# Tracing side-chain changes in a minibinder for Immunity protein 42

The target is Immunity protein 42 from Enterobacterales.

Target sequence: MKHIGFYGGSSIVELGSASEMAHFFSVLNKQIHDVNDQKILSQFYQKYLHLHELEEASSLMTQLRQGLSEELKYRFFRYFEGMEHCIKSAQGFHEDWGIYKPVRIVITDMPDFMTDRDRPLEQYDALGPHDPPFWSR

Starting binder: MTYEEALAAVVSGDPARSRAAFRYVVHHSRSPEEADATLRALYRDLLKTGKEDAIELFRFKYRRARGYMRYRASQ

The two are predicted to dock like this:
Amino acid sequence: MKHIGFYGGSSIVELGSASEMAHFFSVLNKQIHDVNDQKILSQFYQKYLHLHELEEASSLMTQLRQGLSEELKYRFFRYFEGMEHCIKSAQGFHEDWGIYKPVRIVITDMPDFMTDRDRPLEQYDALGPHDPPFWSR
Amino acid sequence: MTYEEALAAVVSGDPARSRAAFRYVVHHSRSPEEADATLRALYRDLLKTGKEDAIELFRFKYRRARGYMRYRASQ
């Protein structure tokens, strides 16, 4: 079974199924009015977030979360919390050790993916900058 | 840096002092296993103090130190 997670600062948090994540990002995309915001959001699932984009990405996710109905805030709670955790972890990892690995969606079939264990990023499938979204694979 | 100095740093709860102690232990231990053992010893002593903010900071930095040691080993 493929697991979809979010990676940052040697932390990985599980997200949802491909269809659930496609729904999540579709809902968020409908709130976007700005080309830069659209680019930042797309990097979460089609590319990766650069270090200099993390603060803006975090602010964007907070804004998009606030724009949701209470039902959707509840449904997507874990995705927002998990992504924020990974963004903060990447910022802290860079501050402490001077290293930045791209913050992004990761896909794996490893059975112990769900444990809060640090893993080398090289052990996960990853999307390249020109790959289609993970849910179209 | 001595063990006692590293412990004082992590007990202080100051992020910069804690970072310096973590960097010292990781870079001056003979192996990642020795570094990890030292960090776990510091954690046990830190727990005895009951200083919750320092304990939470330590947990955060410990996870990143483990990640760093794995990153370095893979290079």
């Amino acid at each position: 079974m493929k697991h979809i997670g979010f990676y940052g600062g040697s932390s990985i948090v599980e997200l949802g199924s491909a269809s659930e994540m496609a729904h999540f990002f579709s809902v968020l995309n409908k709130q976007i009015h700005d080309v830069n915001d659209q680019k930042i959001l797309s990097q979460f699932y089609q590319k990766y977030l650069h270090l200099h984009e993390l603060e803006e990405a975090s602010s964007l996710m907070t804004q998009l979360r606030q724009g949701l109905s209470e039902e959707l805030k509840y449904r997507f709670f874990r995705y927002f919390e998990g992504m924020e955790h990974c963004i903060k972890s990447a910022q802290g990892f860079h501050e402490d050790w001077g290293i930045y690995k791209p913050v992004r969606i990761v896909i794996t079939d490893m059975p112990d993916f769900m444990t809060d264990r640090d893993r080398p990023l090289e052990q996960y499938d990853a999307l390249g900058p020109h790959d289609p979204p993970f849910w179209s694979r | 840096m001595t063990y006692e100095e590293a412990l004082a740093a992590v007990v202080s709860g100051d992020p910069a002092r804690s970072r310096a102690a973590f960097r010292y232990v990781v870079h001056h231990s003979r192996s990642p296993e020795e570094a990890d053992a030292t960090l776990r010893a510091l954690y046990r002593d830190l727990l005895k103090t009951g200083k919750e903010d320092a304990i939470e900071l330590f947990r955060f930095k410990y996870r990143r130190a483990r990640g760093y040691m794995r990153y370095r080993a893979s290079q």

All structures and outcomes here were computed rather than measured, and may not reflect real binding.

## Trial 1

The binder swaps K61->M, Y68->I and R70->W were predicted to impair binding greatly, so the starting design remained the running best. In that design, all on helix 4, K61 formed a salt bridge with target D96, Y68 lay against target F93, W97 and I99, and R70 hydrogen-bonded to the target's D118 backbone. The variant could not be placed reliably, perhaps because it gave up an aromatic ring and two positive charges facing acidic residues.

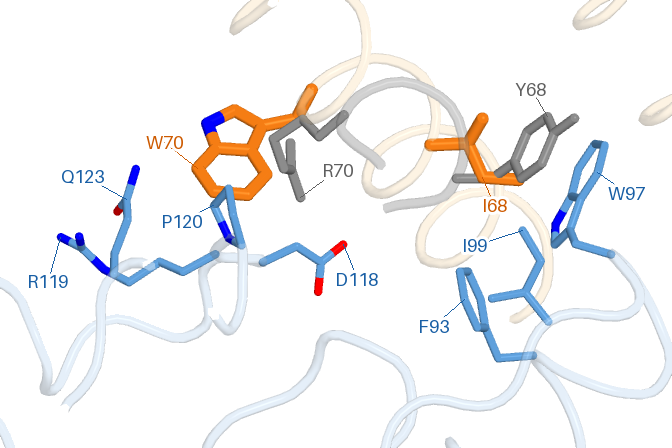
Y68->I and R70->W, laid onto the earlier design's pose near target F93, W97, I99 and D118, with old side chains gray, new ones orange and target residues blue. These views use one predicted model apiece and draw its polar contacts as dashes; the description keeps to bonds found in a majority of the models.

## Trial 2

With R63->D, Y68->F and Y71->A, the binder was expected to associate far less readily. Its pose became uncertain. R63 had only grazed the target, but aspartate would bring negative charge near target D116 and D118. Alanine would also struggle to reach target I99 and K101 as Y71 had.

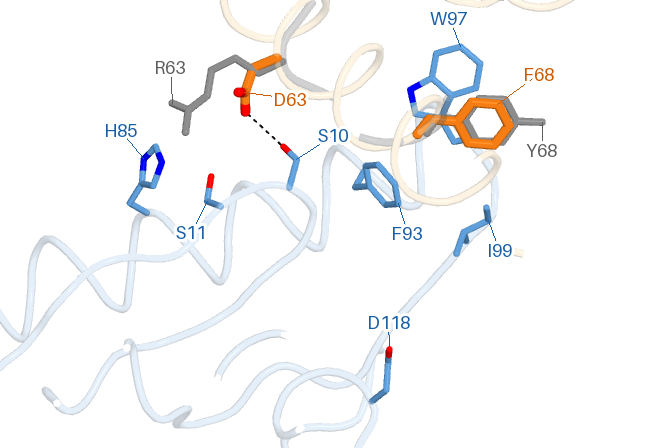
Y68->F and R63->D beside target S10, S11, F93, W97 and D118.

## Trial 3

The variant carrying R23->H, R63->M, A65->S and Y68->F lost heavily on predicted affinity. No dependable pose emerged. From helix 2, R23 had hydrogen-bonded to the backbone of target E95 and D96, a long reach for histidine. R23, A65 and Y68 all touched target W97, so its surroundings changed in several places at once.

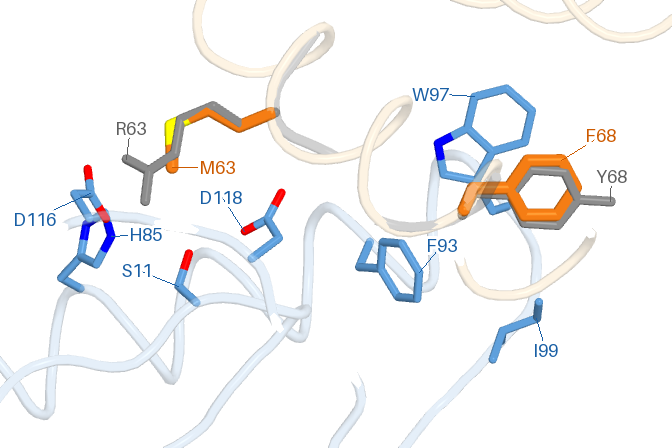
R63->M and Y68->F, overlaid on the earlier design's pose near target S11, F93, W97 and D116.

## Trial 4

Together, R19->Y, F22->M and G67->W weakened modelled binding sharply. The binder's position was unresolved. Tyrosine could not reproduce R19's salt bridges to target E95 and D96, and F22's ring had rested against target W97. Tryptophan may also have been too bulky where G67 skimmed the target surface.

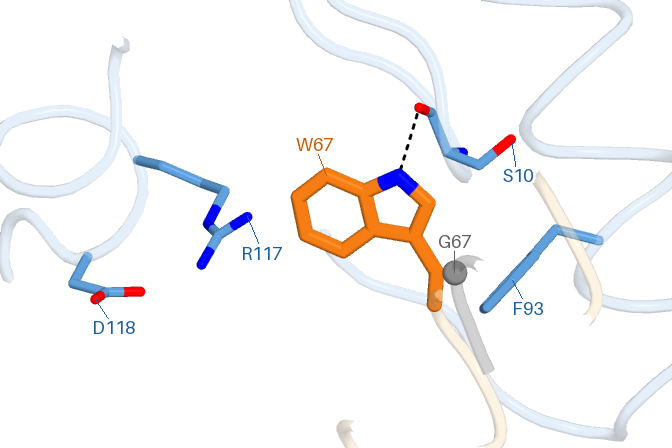
G67->W among target S10, F93, R117 and D118.

## Trial 5

Once R64->Y, A65->W, G67->W and Y68->Q were in the sequence, computed affinity was much lower. The model found no convincing arrangement. R64 had hydrogen-bonded to target S11 and S89 while leaning on F93. Replacing two tiny residues nearby with tryptophans plausibly crowded this face, and glutamine offered target F93 and W97 no aromatic partner.

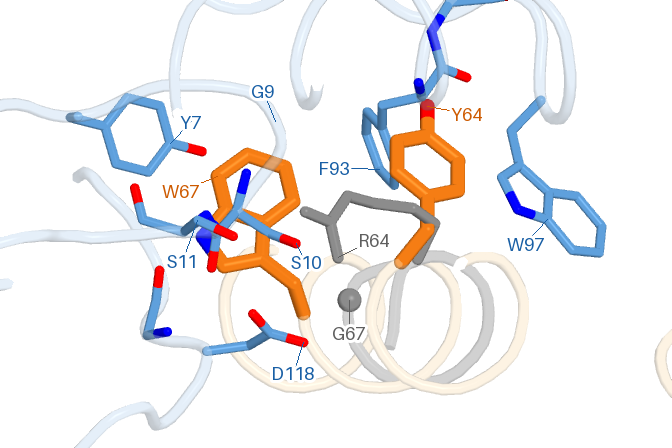
R64->Y and G67->W, superimposed on the earlier design's pose near target S10, S11, F93 and W97.

## Trial 6

After R19->K, R30->P, R64->H and Y71->W, the binder was predicted to bind tighter, and it became the running best with all four swaps.

K19 kept the salt bridge to target E95 and added a hydrogen bond to its backbone, though the bridge to D96 went. H64 no longer bonded to target S11, but bonded to both the side chain and backbone of S89 and nestled against G92 and F93. A compact polar ring may suit that spot by combining packing with hydrogen bonding. W71 touched target I99 but not K101, and P30, in a loop, made no lasting contact.

Elsewhere, binder R63 settled against target S10, while F22 eased off W97, Y68 left I99 and R23 lost its bond to E95. No single swap could be credited.

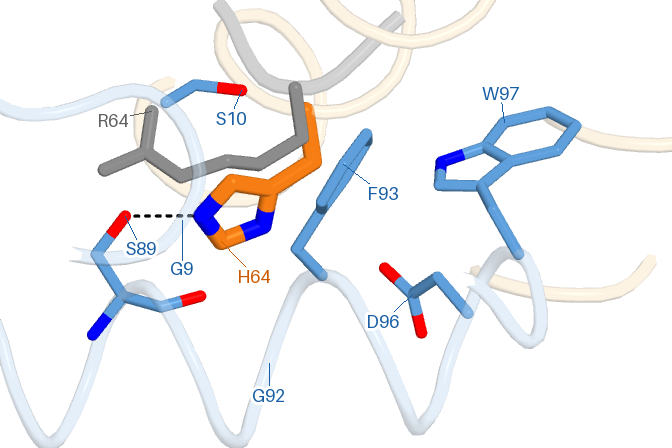
R64->H beside target S89, G92 and F93.

## Trial 7

The model indicated severely impaired binding for K19->R, H27->Y and G67->Y. R19 regained the salt bridge to target D96 but lost the backbone bond to E95. Y27 met target W97, and Y67 spread across target G9, S10 and F93. Binder Y68 recovered I99, while F60 left target K88. These contacts did not readily explain so large a drop: touching more of the target was not enough.

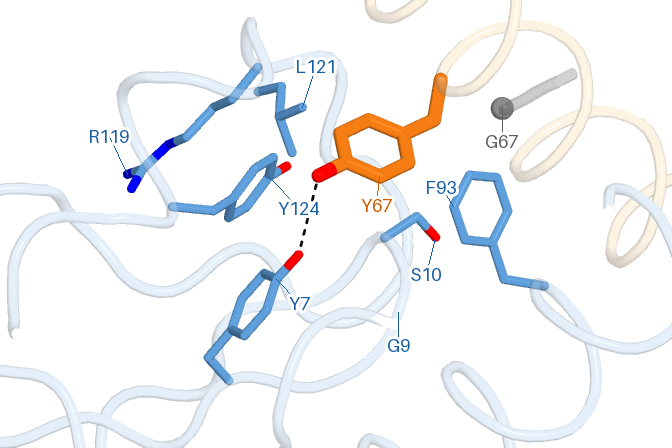
G67->Y beside target G9, S10 and F93.

## Trial 8

The variant with F60->Y, K61->R, Y68->L and R70->K was expected to associate much less readily than the running best. It had no trustworthy pose. F60 had covered target K88, S89 and G92. Both charges were preserved, but altered side-chain shapes could have upset the contacts with target D96 and D118, and leucine lacked Y68's flat face for F93 and W97.

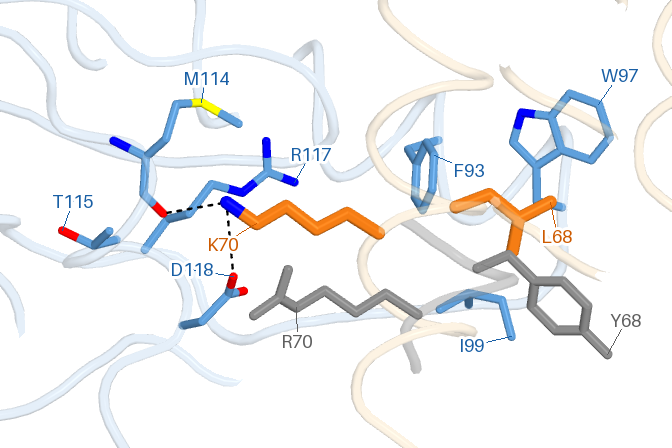
Y68->L and R70->K near target F93, W97, I99 and D118.

## Trial 9

Against the running best, K61->R, R63->N, G67->K and R70->E lost by a wide margin on predicted affinity. Placement was again uncertain. R63 had been hydrogen-bonding to target S11 and H85, despite the like charge of target R117 nearby, and asparagine was probably too short to substitute. E70 would also set a negative charge beside target D118.

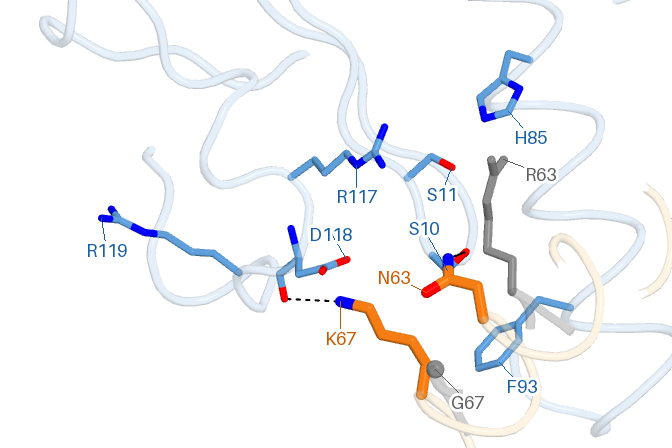
R63->N and G67->K near target S10, S11, H85 and R117.

## Trial 10

Combining K19->R, G67->V, Y68->F and R70->A greatly weakened computed binding. R19 again traded the backbone bond to target E95 for a salt bridge to D96. F68 retained target F93 and W97, and V67 touched S10 and F93, but A70 let go of D118. Binder H64 gained target S10, while R63 lost its bond to S11 and F60 slipped off K88 and G92. The lost polar contacts may have outweighed the gains.

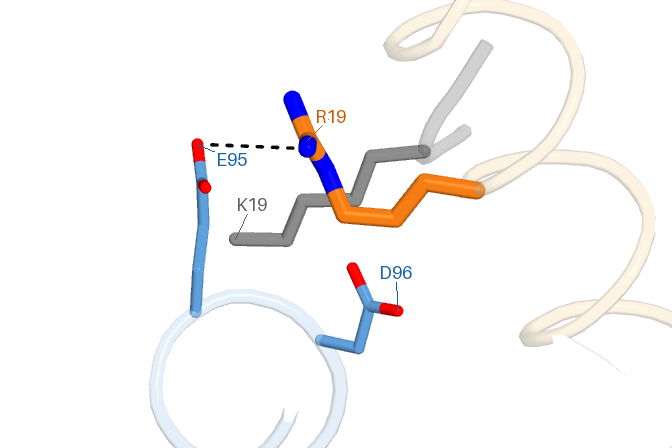
K19->R beside target E95 and D96.

## Trial 11

With F22->Y, R63->F and G67->A in place, expected affinity was far lower. No reliable pose was found. F22 and G67 had been only marginal contacts, whereas phenylalanine could not supply R63's hydrogen bonds to target S11 and H85, making that swap a plausible suspect.

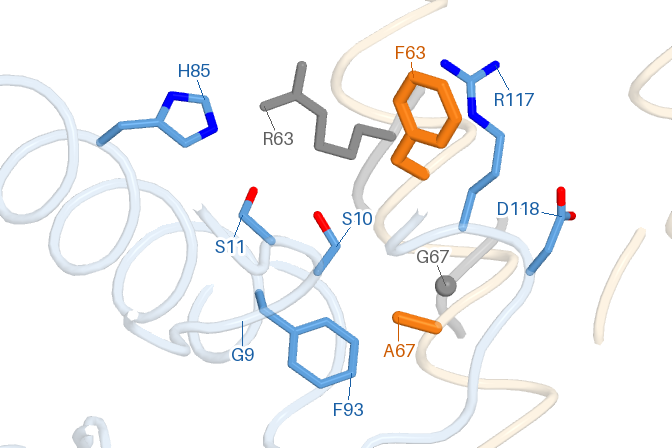
R63->F and G67->A near target S10, S11, H85 and F93.

## Trial 12

After K19->F, F22->M, V26->I and Y68->G, the binder was predicted to bind much more loosely. Its location was unclear. Phenylalanine removed the charge paired with target E95, and V26 had sat against target W97. Glycine stripped away the ring covering target F93 and W97, and may have destabilized helix 4.

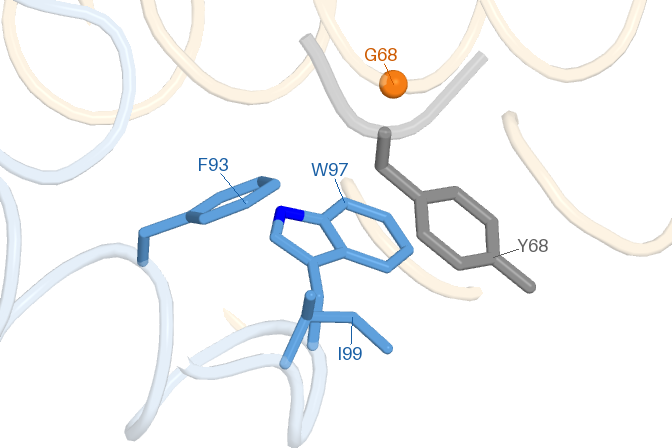
Y68->G, laid onto the earlier design's pose beside target F93, W97 and I99.

## Trial 13

For F22->S, R63->Y, A65->L and Y68->F, the prediction was badly impaired binding. The complex could not be modelled with confidence. R63's hydrogen-bonding group was replaced again, and leucine may have overfilled the space where A65 met target W97.

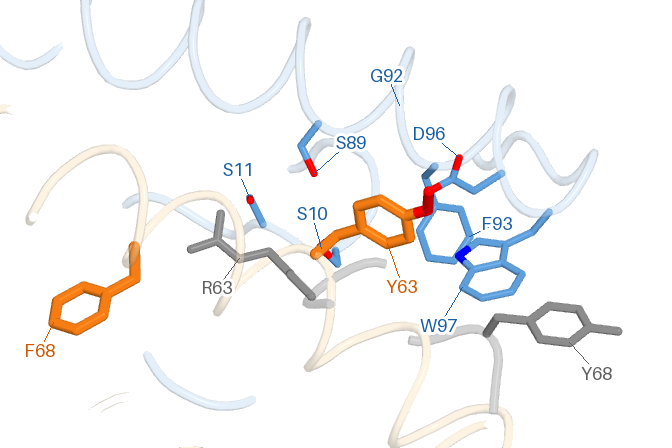
R63->Y and Y68->F with target S10, S11, F93 and W97.

## Trial 14

The F22->I, V26->F and F60->Y variant was computed to associate far less readily. It lacked a credible pose. A ring in place of V26 might have crowded target W97, and Y60 added a hydroxyl near target K88, S89 and G92, but the cause stayed open.

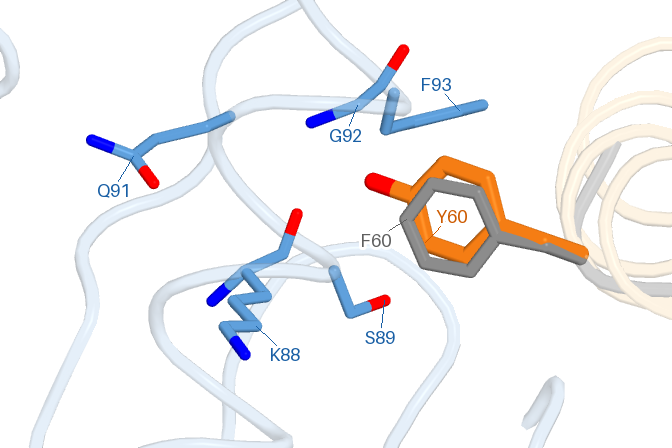
F60->Y, overlaid on the earlier design's pose near target K88, S89 and G92.

## Trial 15

The variant with V10->L, Y24->H, G67->A and S74->A won on predicted affinity, and all four swaps passed into the running best. Only A67 touched the target, fitting against S10 and F93. Its methyl group may have filled a small gap while steadying the helix. Binder H64 moved its hydrogen bonding from target S89 to S10, and R63 stopped resting on S10.

The other swaps could have acted through the binder's fold. G67->A had also appeared in trial 11, so the accompanying swaps evidently mattered.

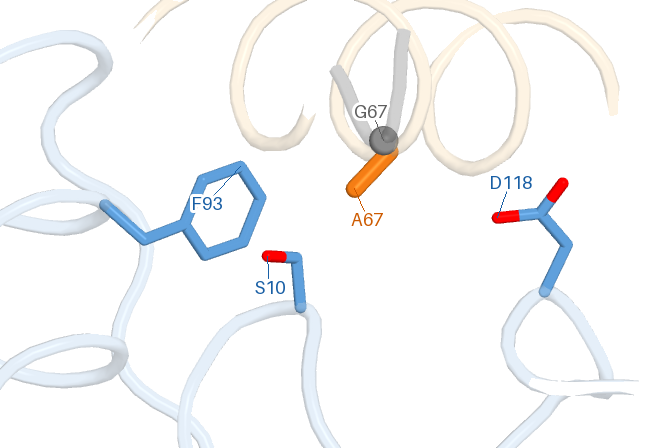
G67->A beside target S10, F93 and D118.

## Trial 16

Together, V11->A, H27->F and F60->I strengthened modelled binding, and this variant became the running best. F27 lay against target W97, which histidine had only brushed, probably giving it better hydrophobic cover. I60 gave up F60's contact with target G92, suggesting that contact was dispensable here. A11, on helix 1, stayed off the target.

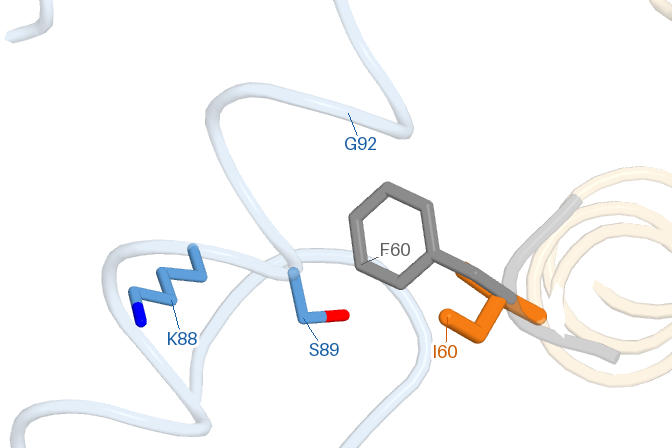
F60->I near target K88, S89 and G92.

## What the target asks of a binder

The overall best design combined trials 6, 15 and 16. It had a confidently modelled interface and was predicted to bind far better than the start.

Final binder: MTYEEALAALASGDPARSKAAFRHVVFHSPSPEEADATLRALYRDLLKTGKEDAIELFRIKYRHARAYMRWRAAQ

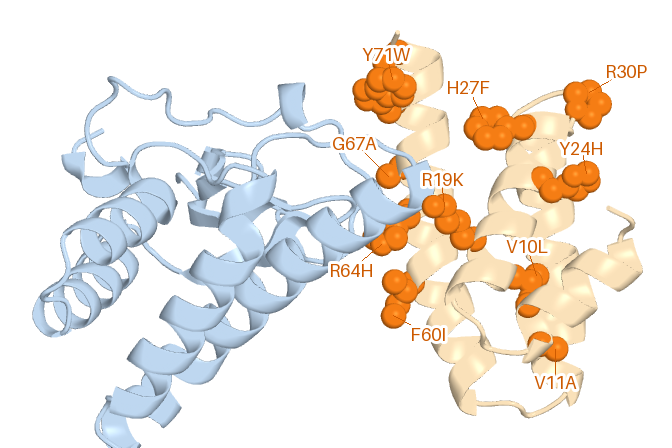
The whole final complex, with the target pale blue, the binder pale orange and side chains that differ from the start as orange spheres.

The predictions favored close cover for the target's hydrophobic patch from helices 2 and 4. Binder R23, V26, F27, A65 and Y68 surrounded target W97. Binder H64, A67 and Y68 met F93, and Y68 and W71 met I99. This combined aromatic rings with small residues at 65 and 67.

Around that patch, they favored positive side chains facing target acids: binder K19 with E95, K61 with D96, R63 with D116, and R66 and R70 with D118. Hydrogen bonds ran from binder K19 and R23 to the backbone of target E95 and D96, from R63 to S10 and S11, and from H64 to S10.

The predictions argued against removing or reversing those charges, or putting anything larger than alanine at binder positions 65 and 67. Every variant that replaced binder F22, K61, R63, Y68 or R70 fared much worse, even with similar side chains. Because swaps always came in groups, these preferences remain inferences.